A proline on a strand of the target, a bacterial YCII-related domain-containing protein, lay where the first two helices of a 64-residue minibinder came together. Every structure and outcome described here was predicted computationally, and none was tested by experiment.

Target sequence: MKGEKTMKYYVLEGTFVKNLPDKSELQKAIDEHLEYLKKGFNDGSILVSGPKIETGGGIIVVKCEDINKFCSDDPLVKAGIQEYRISEFKLHDCQSYLKDWFEQ

Starting binder sequence: SPEENRAFLWAFWLLRAAQHLVREQPTEGARRQARHMLEYALQVARDGGQSPELIEAIEEALRQ

Predicted complex (target, then binder):
């Protein structure tokens, strides 16, 4: 279909890699990552995000056209600190106050 | 060492996430969640032998 933009919905699970860079690079990447998430919240692509408590890393629920670009643009991924497991899903149901996010 | 860097990353990430959460959502619920994150951050930092500066930063955040 020409001209149609189709958002897909994803859950991202971030996991820290085994071989980490120096501490100064970690601090910088974390701060840049938080700004990246803020942009996603501001433009509506991210519904929720949060750190995983017991294992490190984090969870993101996001809608976008190109999930691989979304992940590769993440400063934690660029810095080689975090990898994402990507799970696409379709909406079955949600609380009424969330319906607008799924409807665009 | 890799183990120290991992503990630093984990503790620092929780610290920054908690600080960001409270700054963006000044609510009782957000403060409670941030406290839980900071308690884990403190445990990770101490168990991982992190610097007194990082531990003090986490403790200061807990007092907020």
């Amino acid at each position: 279909m020409k001209g149609e933009k189709t958002m897909k919905y994803y859950v991202l699970e971030g996991t820290f890699v085994k071989n980490l860079p120096d501490k100064s690079e970690l601090q910088k990447a974390i701060d840049e990552h938080l700004e990246y998430l803020k942009k996603g919240f501001n433009d509506g692509s991210i519904l929720v995000s949060g750190p995983k408590i017991e294992t490190g890393g984090g969870i993101i629920v996001v809608k976008c056209e190109d999930i691989n670009k979304f992940c590769s643009d993440d400063p934690l991924v660029k810095a080689g600190i975090q990898e994402y497991r990507i799970s696409e899903f379709k909406l079955h149901d949600c609380q009424s106050y969330l319906k607008d996010w799924f409807e665009q | 060492s890799p183990e120290e860097n991992r503990a630093f990353l984990w503790a620092f990430w929780l610290l920054r996430a908690a600080q960001h959460l409270v700054r963006e959502q000044p609510t009782e619920g957000a403060r409670r969640q941030a406290r839980h994150m900071l308690e884990y951050a403190l445990q990770v930092a101490r168990d991982g032998g992190q610097s007194p500066e990082l531990i003090e930063a986490i403790e200061e955040a807990l007092r907020q």

That proline, P51, was surrounded by the binder's W13, L14 and A17 from the first helix and M37 from the second. The binder's F8, L9 and F12 covered a largely hydrophobic target surface that included F16, L20, L26 and I30, while its R6 and W10 hydrogen-bonded to the backbone of target loops. Each candidate below carried one or two replacements in the running best and was compared with it.

The first candidate, M to R at position 37, underperformed in silico. The methionine had rested against target P51, but the arginine could not be placed reliably. A charged group may have been a poor substitute beside the nonpolar proline ring, and the starting design stayed the running best.

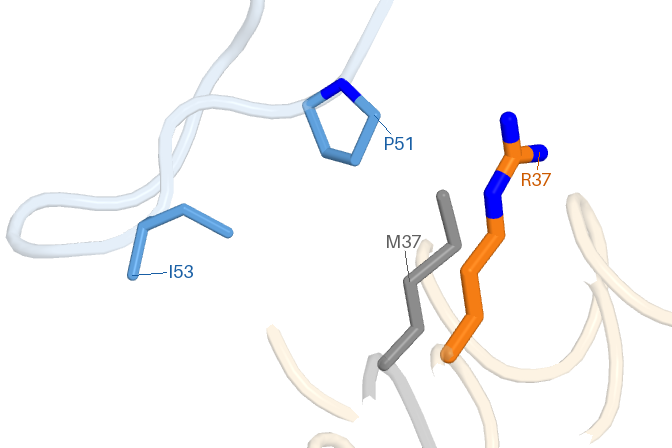
M to R at binder position 37 near target P51 and I53, with the old side chain in gray, the new one in orange and target residues in blue. Dashes in these pictures mark polar contacts in a single prediction; the text goes by what most predictions agree on, which may be fewer bonds.

W to F at position 13, together with A to T at position 17, was predicted to bind better. The tryptophan had lain among target F16, I30, H33, L34 and P51 and hydrogen-bonded to the backbone of G57. Phenylalanine gave up that bond and target L34, but kept the other contacts and touched G57 and L76. Threonine, like alanine, met target P51. The smaller ring may have fitted more easily, or threonine may have filled space beside the proline. Both replacements were carried forward.

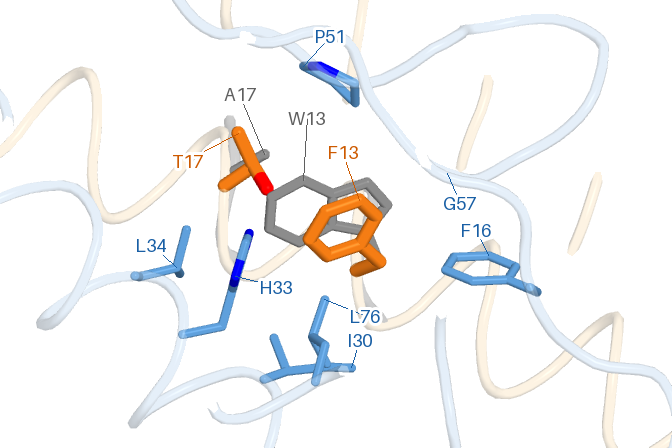
W to F at position 13 and A to T at position 17, with target F16, I30, H33, L34, P51, G57 and L76.

Pairing E to Q at position 24 with Y to L at position 40 made no appreciable predicted difference. The glutamate's salt bridge to target K38 dwindled to a glancing contact. On the second helix, leucine still reached target I53 but not E54, and binder W10 lost its hydrogen bond to the I53 backbone. These polar contacts seemed dispensable here, and neither replacement was kept.

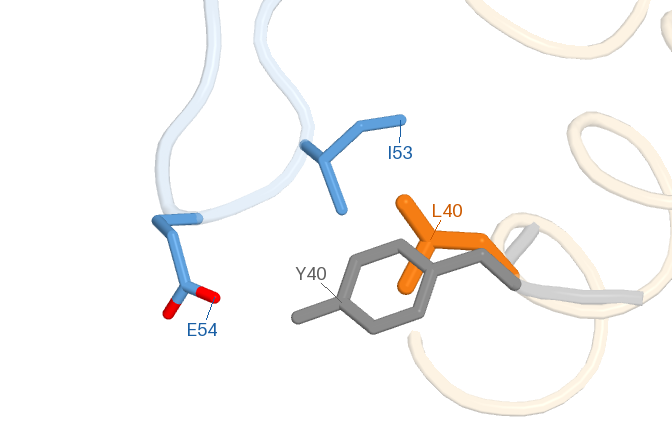
Y to L at position 40, beside target I53 and E54.

For N to L at position 5 with W to F at position 10, the predicted effect was strongly positive. Asparagine had only grazed target L20, K23 and L26, whereas leucine settled against them. Phenylalanine stayed on target T55 and G56, without the tryptophan's contact with E54 or its bond to the I53 backbone. Burying the target's leucines under a nonpolar side chain was a plausible source of the gain, although neither replacement was tested alone. This candidate became the running best.

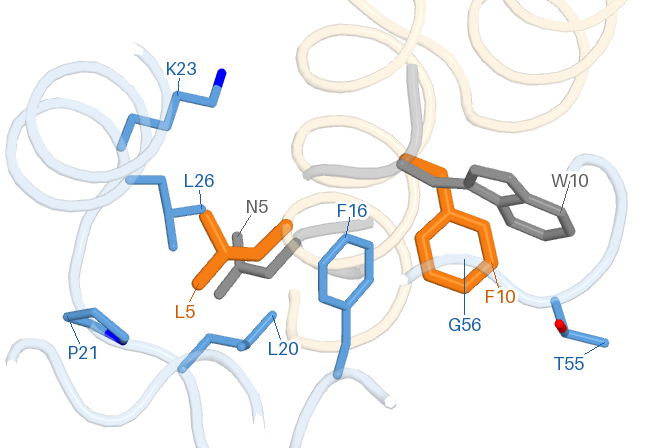
N to L at position 5 and W to F at position 10, with target L20, K23, L26, T55 and G56.

The candidate with R to V at position 6 and F to V at position 13 was predicted to bind far worse. Arginine had hydrogen-bonded to the backbone of target F16 and V17, which a valine side chain cannot do, and its contact with L20 nearly vanished. At position 13, valine reached only target I30, leaving F16, H33, P51 and G57. Either loss could have contributed, and the pair was dropped.

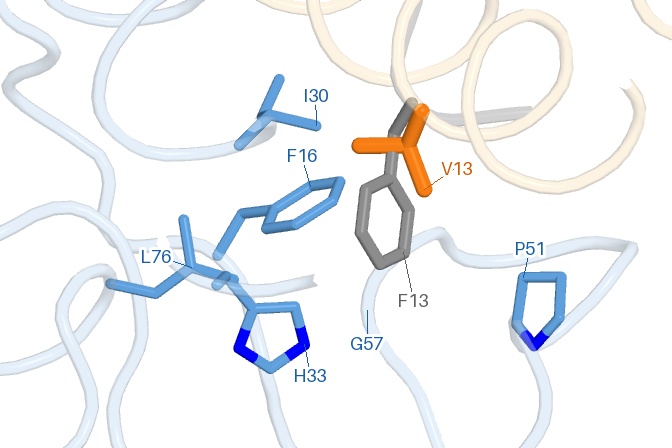
F to V at position 13, among target F16, I30, H33, P51, G57 and L76.

F to H at position 8 plus F to R at position 10 came out level in silico. Histidine kept target K23, lost L26 and formed a hydrogen bond to Q27. Arginine traded target T55 and G56 for contact with F16 and a bond to the E54 backbone. New hydrogen bonds may have offset the lost aromatic contacts. The running best retained both phenylalanines.

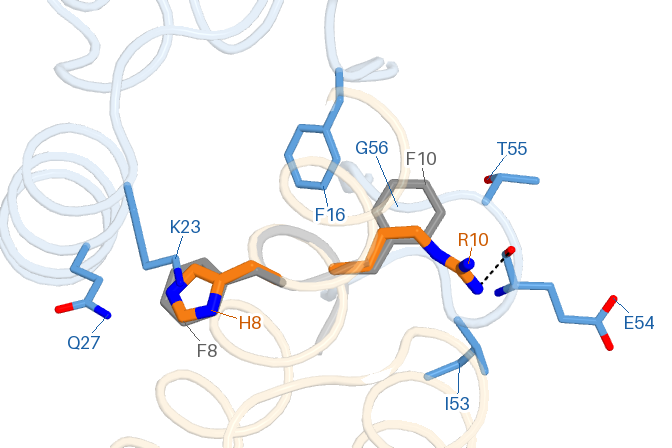
F to H at position 8 and F to R at position 10, with target F16, K23, Q27 and I53 through G56.

On its own, R to Q at position 6 was expected neither to help nor to hurt. Glutamine hydrogen-bonded to the backbone of target V17 and K18, where arginine had used F16 and V17, and both leaned on L20. This loop appeared to need a hydrogen-bonding partner more than a positive charge. Arginine stayed in place.

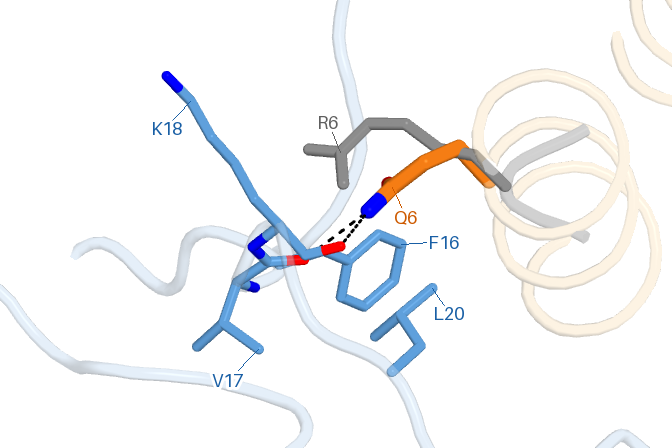
R to Q at position 6, beside target F16, V17, K18 and L20.

Y to R at position 40 outperformed the running best in silico. Tyrosine had simply lain against target I53 and E54. Arginine preserved the I53 contact, hydrogen-bonded to the backbone of both residues and formed a salt bridge with E54. A long, positively charged side chain probably suited this acidic stretch of loop, and the replacement was kept.

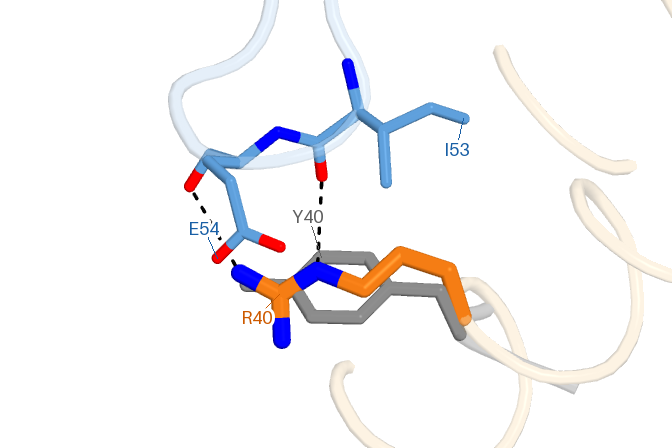
Y to R at position 40, beside target I53 and E54.

A strongly negative predicted effect followed L to D at position 9 with E to Q at position 24. Leucine had nestled among target F16, L20, L26, I30 and I81. Aspartate instead touched N19 and L26 and bonded to the L20 backbone, while binder L5 shifted from target L20, K23 and L26 to N19. Glutamine held target K38 through a hydrogen bond in place of the salt bridge. Since that replacement had been tolerated in an earlier pair, the likelier cause was the cost of putting a charge into a hydrophobic patch. Neither was adopted.

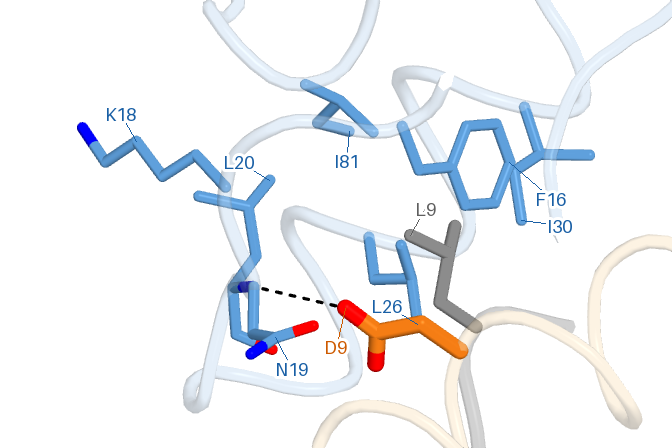
L to D at position 9, among target F16, N19, L20, L26, I30 and I81.

With F to W at position 10 and F to S at position 13, the binder was predicted to bind about as well as before. Tryptophan covered target F16, E54, T55 and G56, as phenylalanine now did, but missed I53. Serine retained only target I30 from the ring's broad set of neighbours. The contacts did not explain why so large a loss was tolerated, and the running best was unchanged.

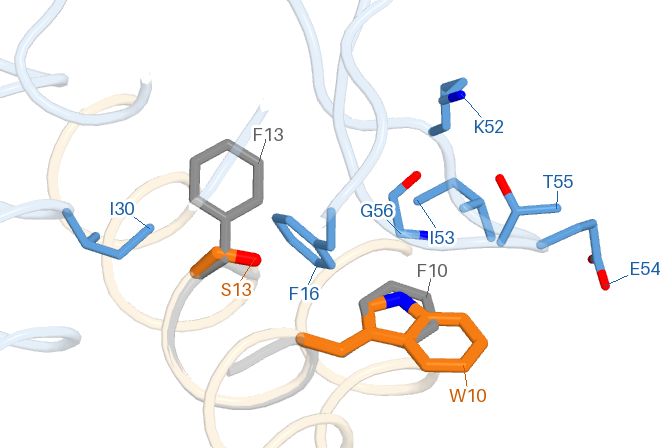
F to W at position 10 and F to S at position 13, with target F16, I30 and K52 through G56.

R to Q at position 6, tried again with arginine now at position 40, had a neutral predicted effect. The backbone hydrogen bonds once more moved from target F16 and V17 to V17 and K18. The side chain rested on target L20 instead of F16, and binder F10 also lost touch with F16. The exchange looked even, and it was not carried forward.

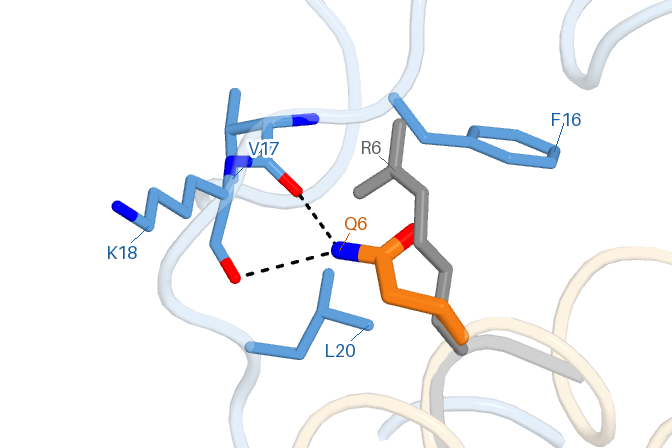
R to Q at position 6, shown with target F16, V17, K18 and L20.

Combining R to Q at position 6 with L to A at position 9 was expected to help. Glutamine made the same contacts as in the preceding candidate, where it had been neutral, so the gain pointed to alanine, at least in this pairing. Alanine kept target F16 and L26 but no longer reached L20, I30 or I81. Binder L5 also lost target L26, and binder F10 lost target F16. These losses did not account for an improvement, though a small residue that favors helices may have let the first helix sit more comfortably. Both replacements entered the running best.

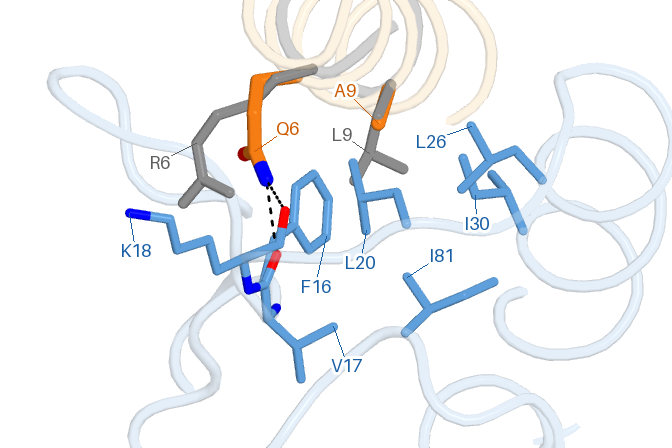
R to Q at position 6 and L to A at position 9, with target F16, V17, K18, L20, L26, I30 and I81.

R to Y at position 16 alongside E to D at position 24 was predicted to bind worse. Arginine had touched target I30 and formed a salt bridge with D31, whereas tyrosine lay against D31 and L34 with no charge to offer. The shorter aspartate lost the salt bridge to target K38 and found no lasting partner. Removing both charge pairs along this target helix may have caused the decline, and the candidate was set aside.

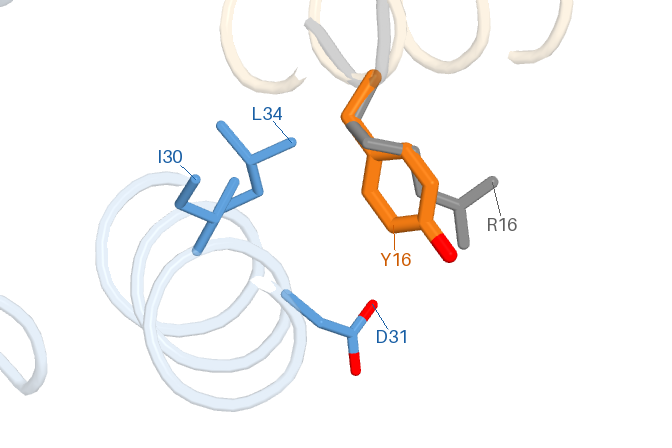
R to Y at position 16, near target I30, D31 and L34.

The prediction hardly moved for R to H at position 23. Neither side chain made a persistent contact with the target, which probably explained the indifference, although binder R16 lost its contact with target I30. Position 23 remained arginine.

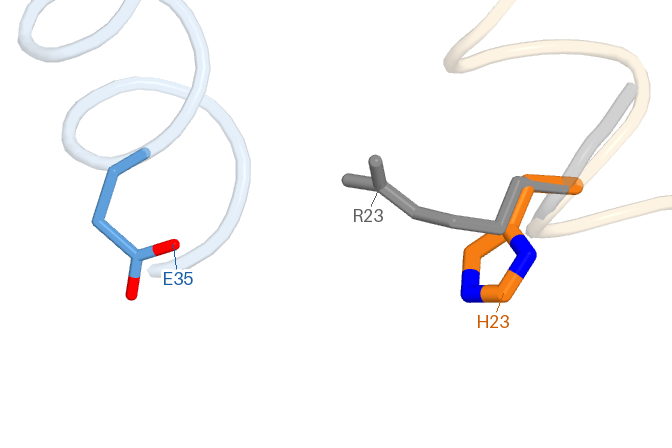
R to H at position 23, with target E35.

E to D at position 24 with R to K at position 40 matched the running best in silico. Aspartate only brushed target K38, and binder R23 came close to that like-charged residue. Lysine stayed against target I53 without the arginine's backbone hydrogen bonds, and binder R16 slipped off target I30. The tie suggested that positive charge at position 40 mattered more than those bonds, and that the salt bridge from position 24 was optional. Neither replacement was retained.

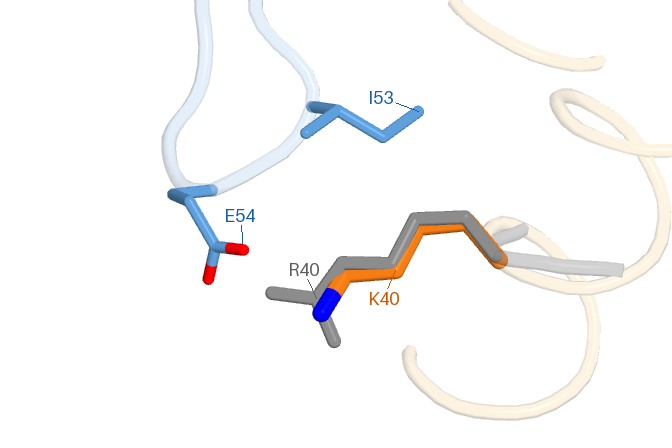
R to K at position 40, beside target I53 and E54.

The candidate carrying L to E at position 5 and L to R at position 14 underperformed badly in silico. Glutamate lost target K23 and scarcely reached L20. Arginine stayed on target P51 and added hydrogen bonds to the backbone of K52 and T55. Nearby, binder F10 lost target G56, and binder R40 exchanged its nonpolar contact with target I53 and its bond to the E54 backbone for a salt bridge with E54. The new polar contacts apparently could not make up for placing charges at two nonpolar sites, though the share of each was unknown. Both leucines stayed.

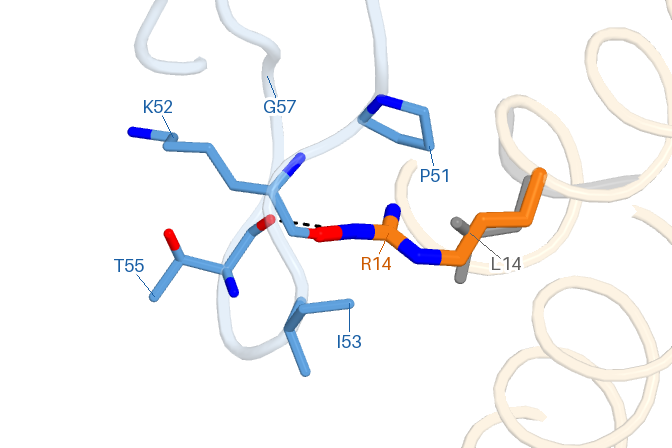
L to R at position 14, near target P51, K52, I53, T55 and G57.

F to I at position 12 together with F to A at position 13 was expected to hurt. Each new side chain touched only target I30, so position 12 lost Q27 and position 13 lost F16, H33, P51 and G57. Target Q27 also parted from binder F8 and met binder R16 instead. Removing two adjacent rings probably left this surface less well covered, and the replacements were discarded.

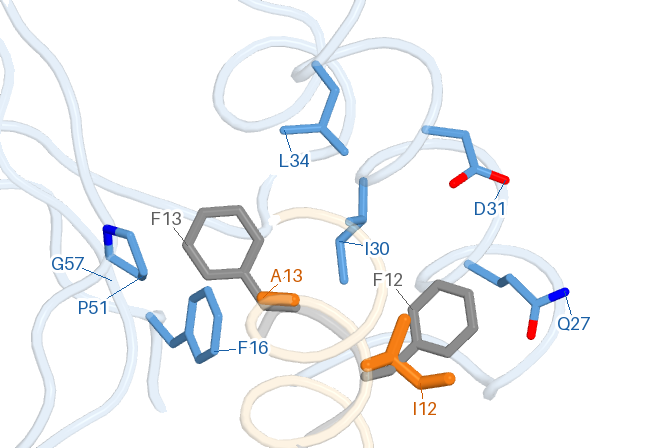
F to I at position 12 and F to A at position 13, with target F16, Q27, I30, P51 and G57.

The best design overall was the candidate that introduced Q6 and A9, on top of the binder's L5, F10, F13, T17 and R40. It was predicted to bind far better than the start, and its interface was modelled with confidence.

Final binder sequence: SPEELQAFAFAFFLLRTAQHLVREQPTEGARRQARHMLERALQVARDGGQSPELIEAIEEALRQ

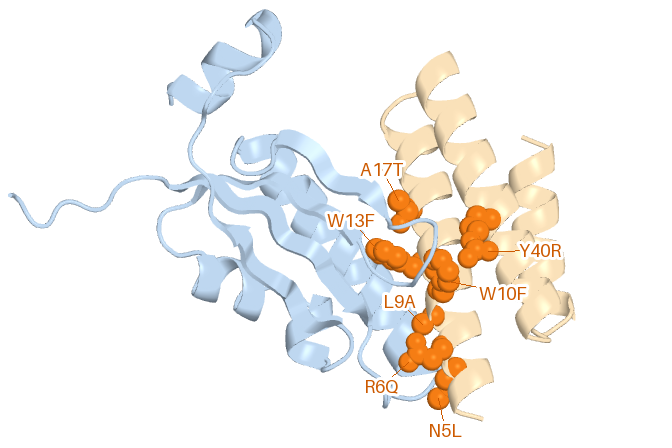
The whole final complex, with the target in pale blue, the binder in pale orange and the side chains that differ from the start as orange spheres.

The predictions favored a mostly nonpolar face on the binder's first helix. Leucine at position 5 covered target L20 and K23, a small alanine at position 9 met target F16 and L26, and phenylalanines at positions 8 and 12 lined the target helix from K23 to I30. Phenylalanine at position 13 spanned target F16, I30, H33 and P51, with binder L14, T17 and M37 completing the enclosure of the proline. Phenylalanine at position 10 lay along the target loop from I53 to G56, although positions 8 and 10 also accepted a pair of polar residues that made hydrogen bonds.

Around that face, the predictions favored glutamine or arginine at position 6 for the backbone near target V17, a long positive side chain at position 40 near target E54, and probably arginine at position 16 opposite target D31. Binder positions 23 and 24 appeared more forgiving. The changes to avoid were charges at positions 5, 9, 14 and 37, of which only the last was tested alone. Small side chains at position 13 also called for caution, since valine and alanine appeared in pairs that underperformed in silico, while serine was tolerated alongside tryptophan at position 10.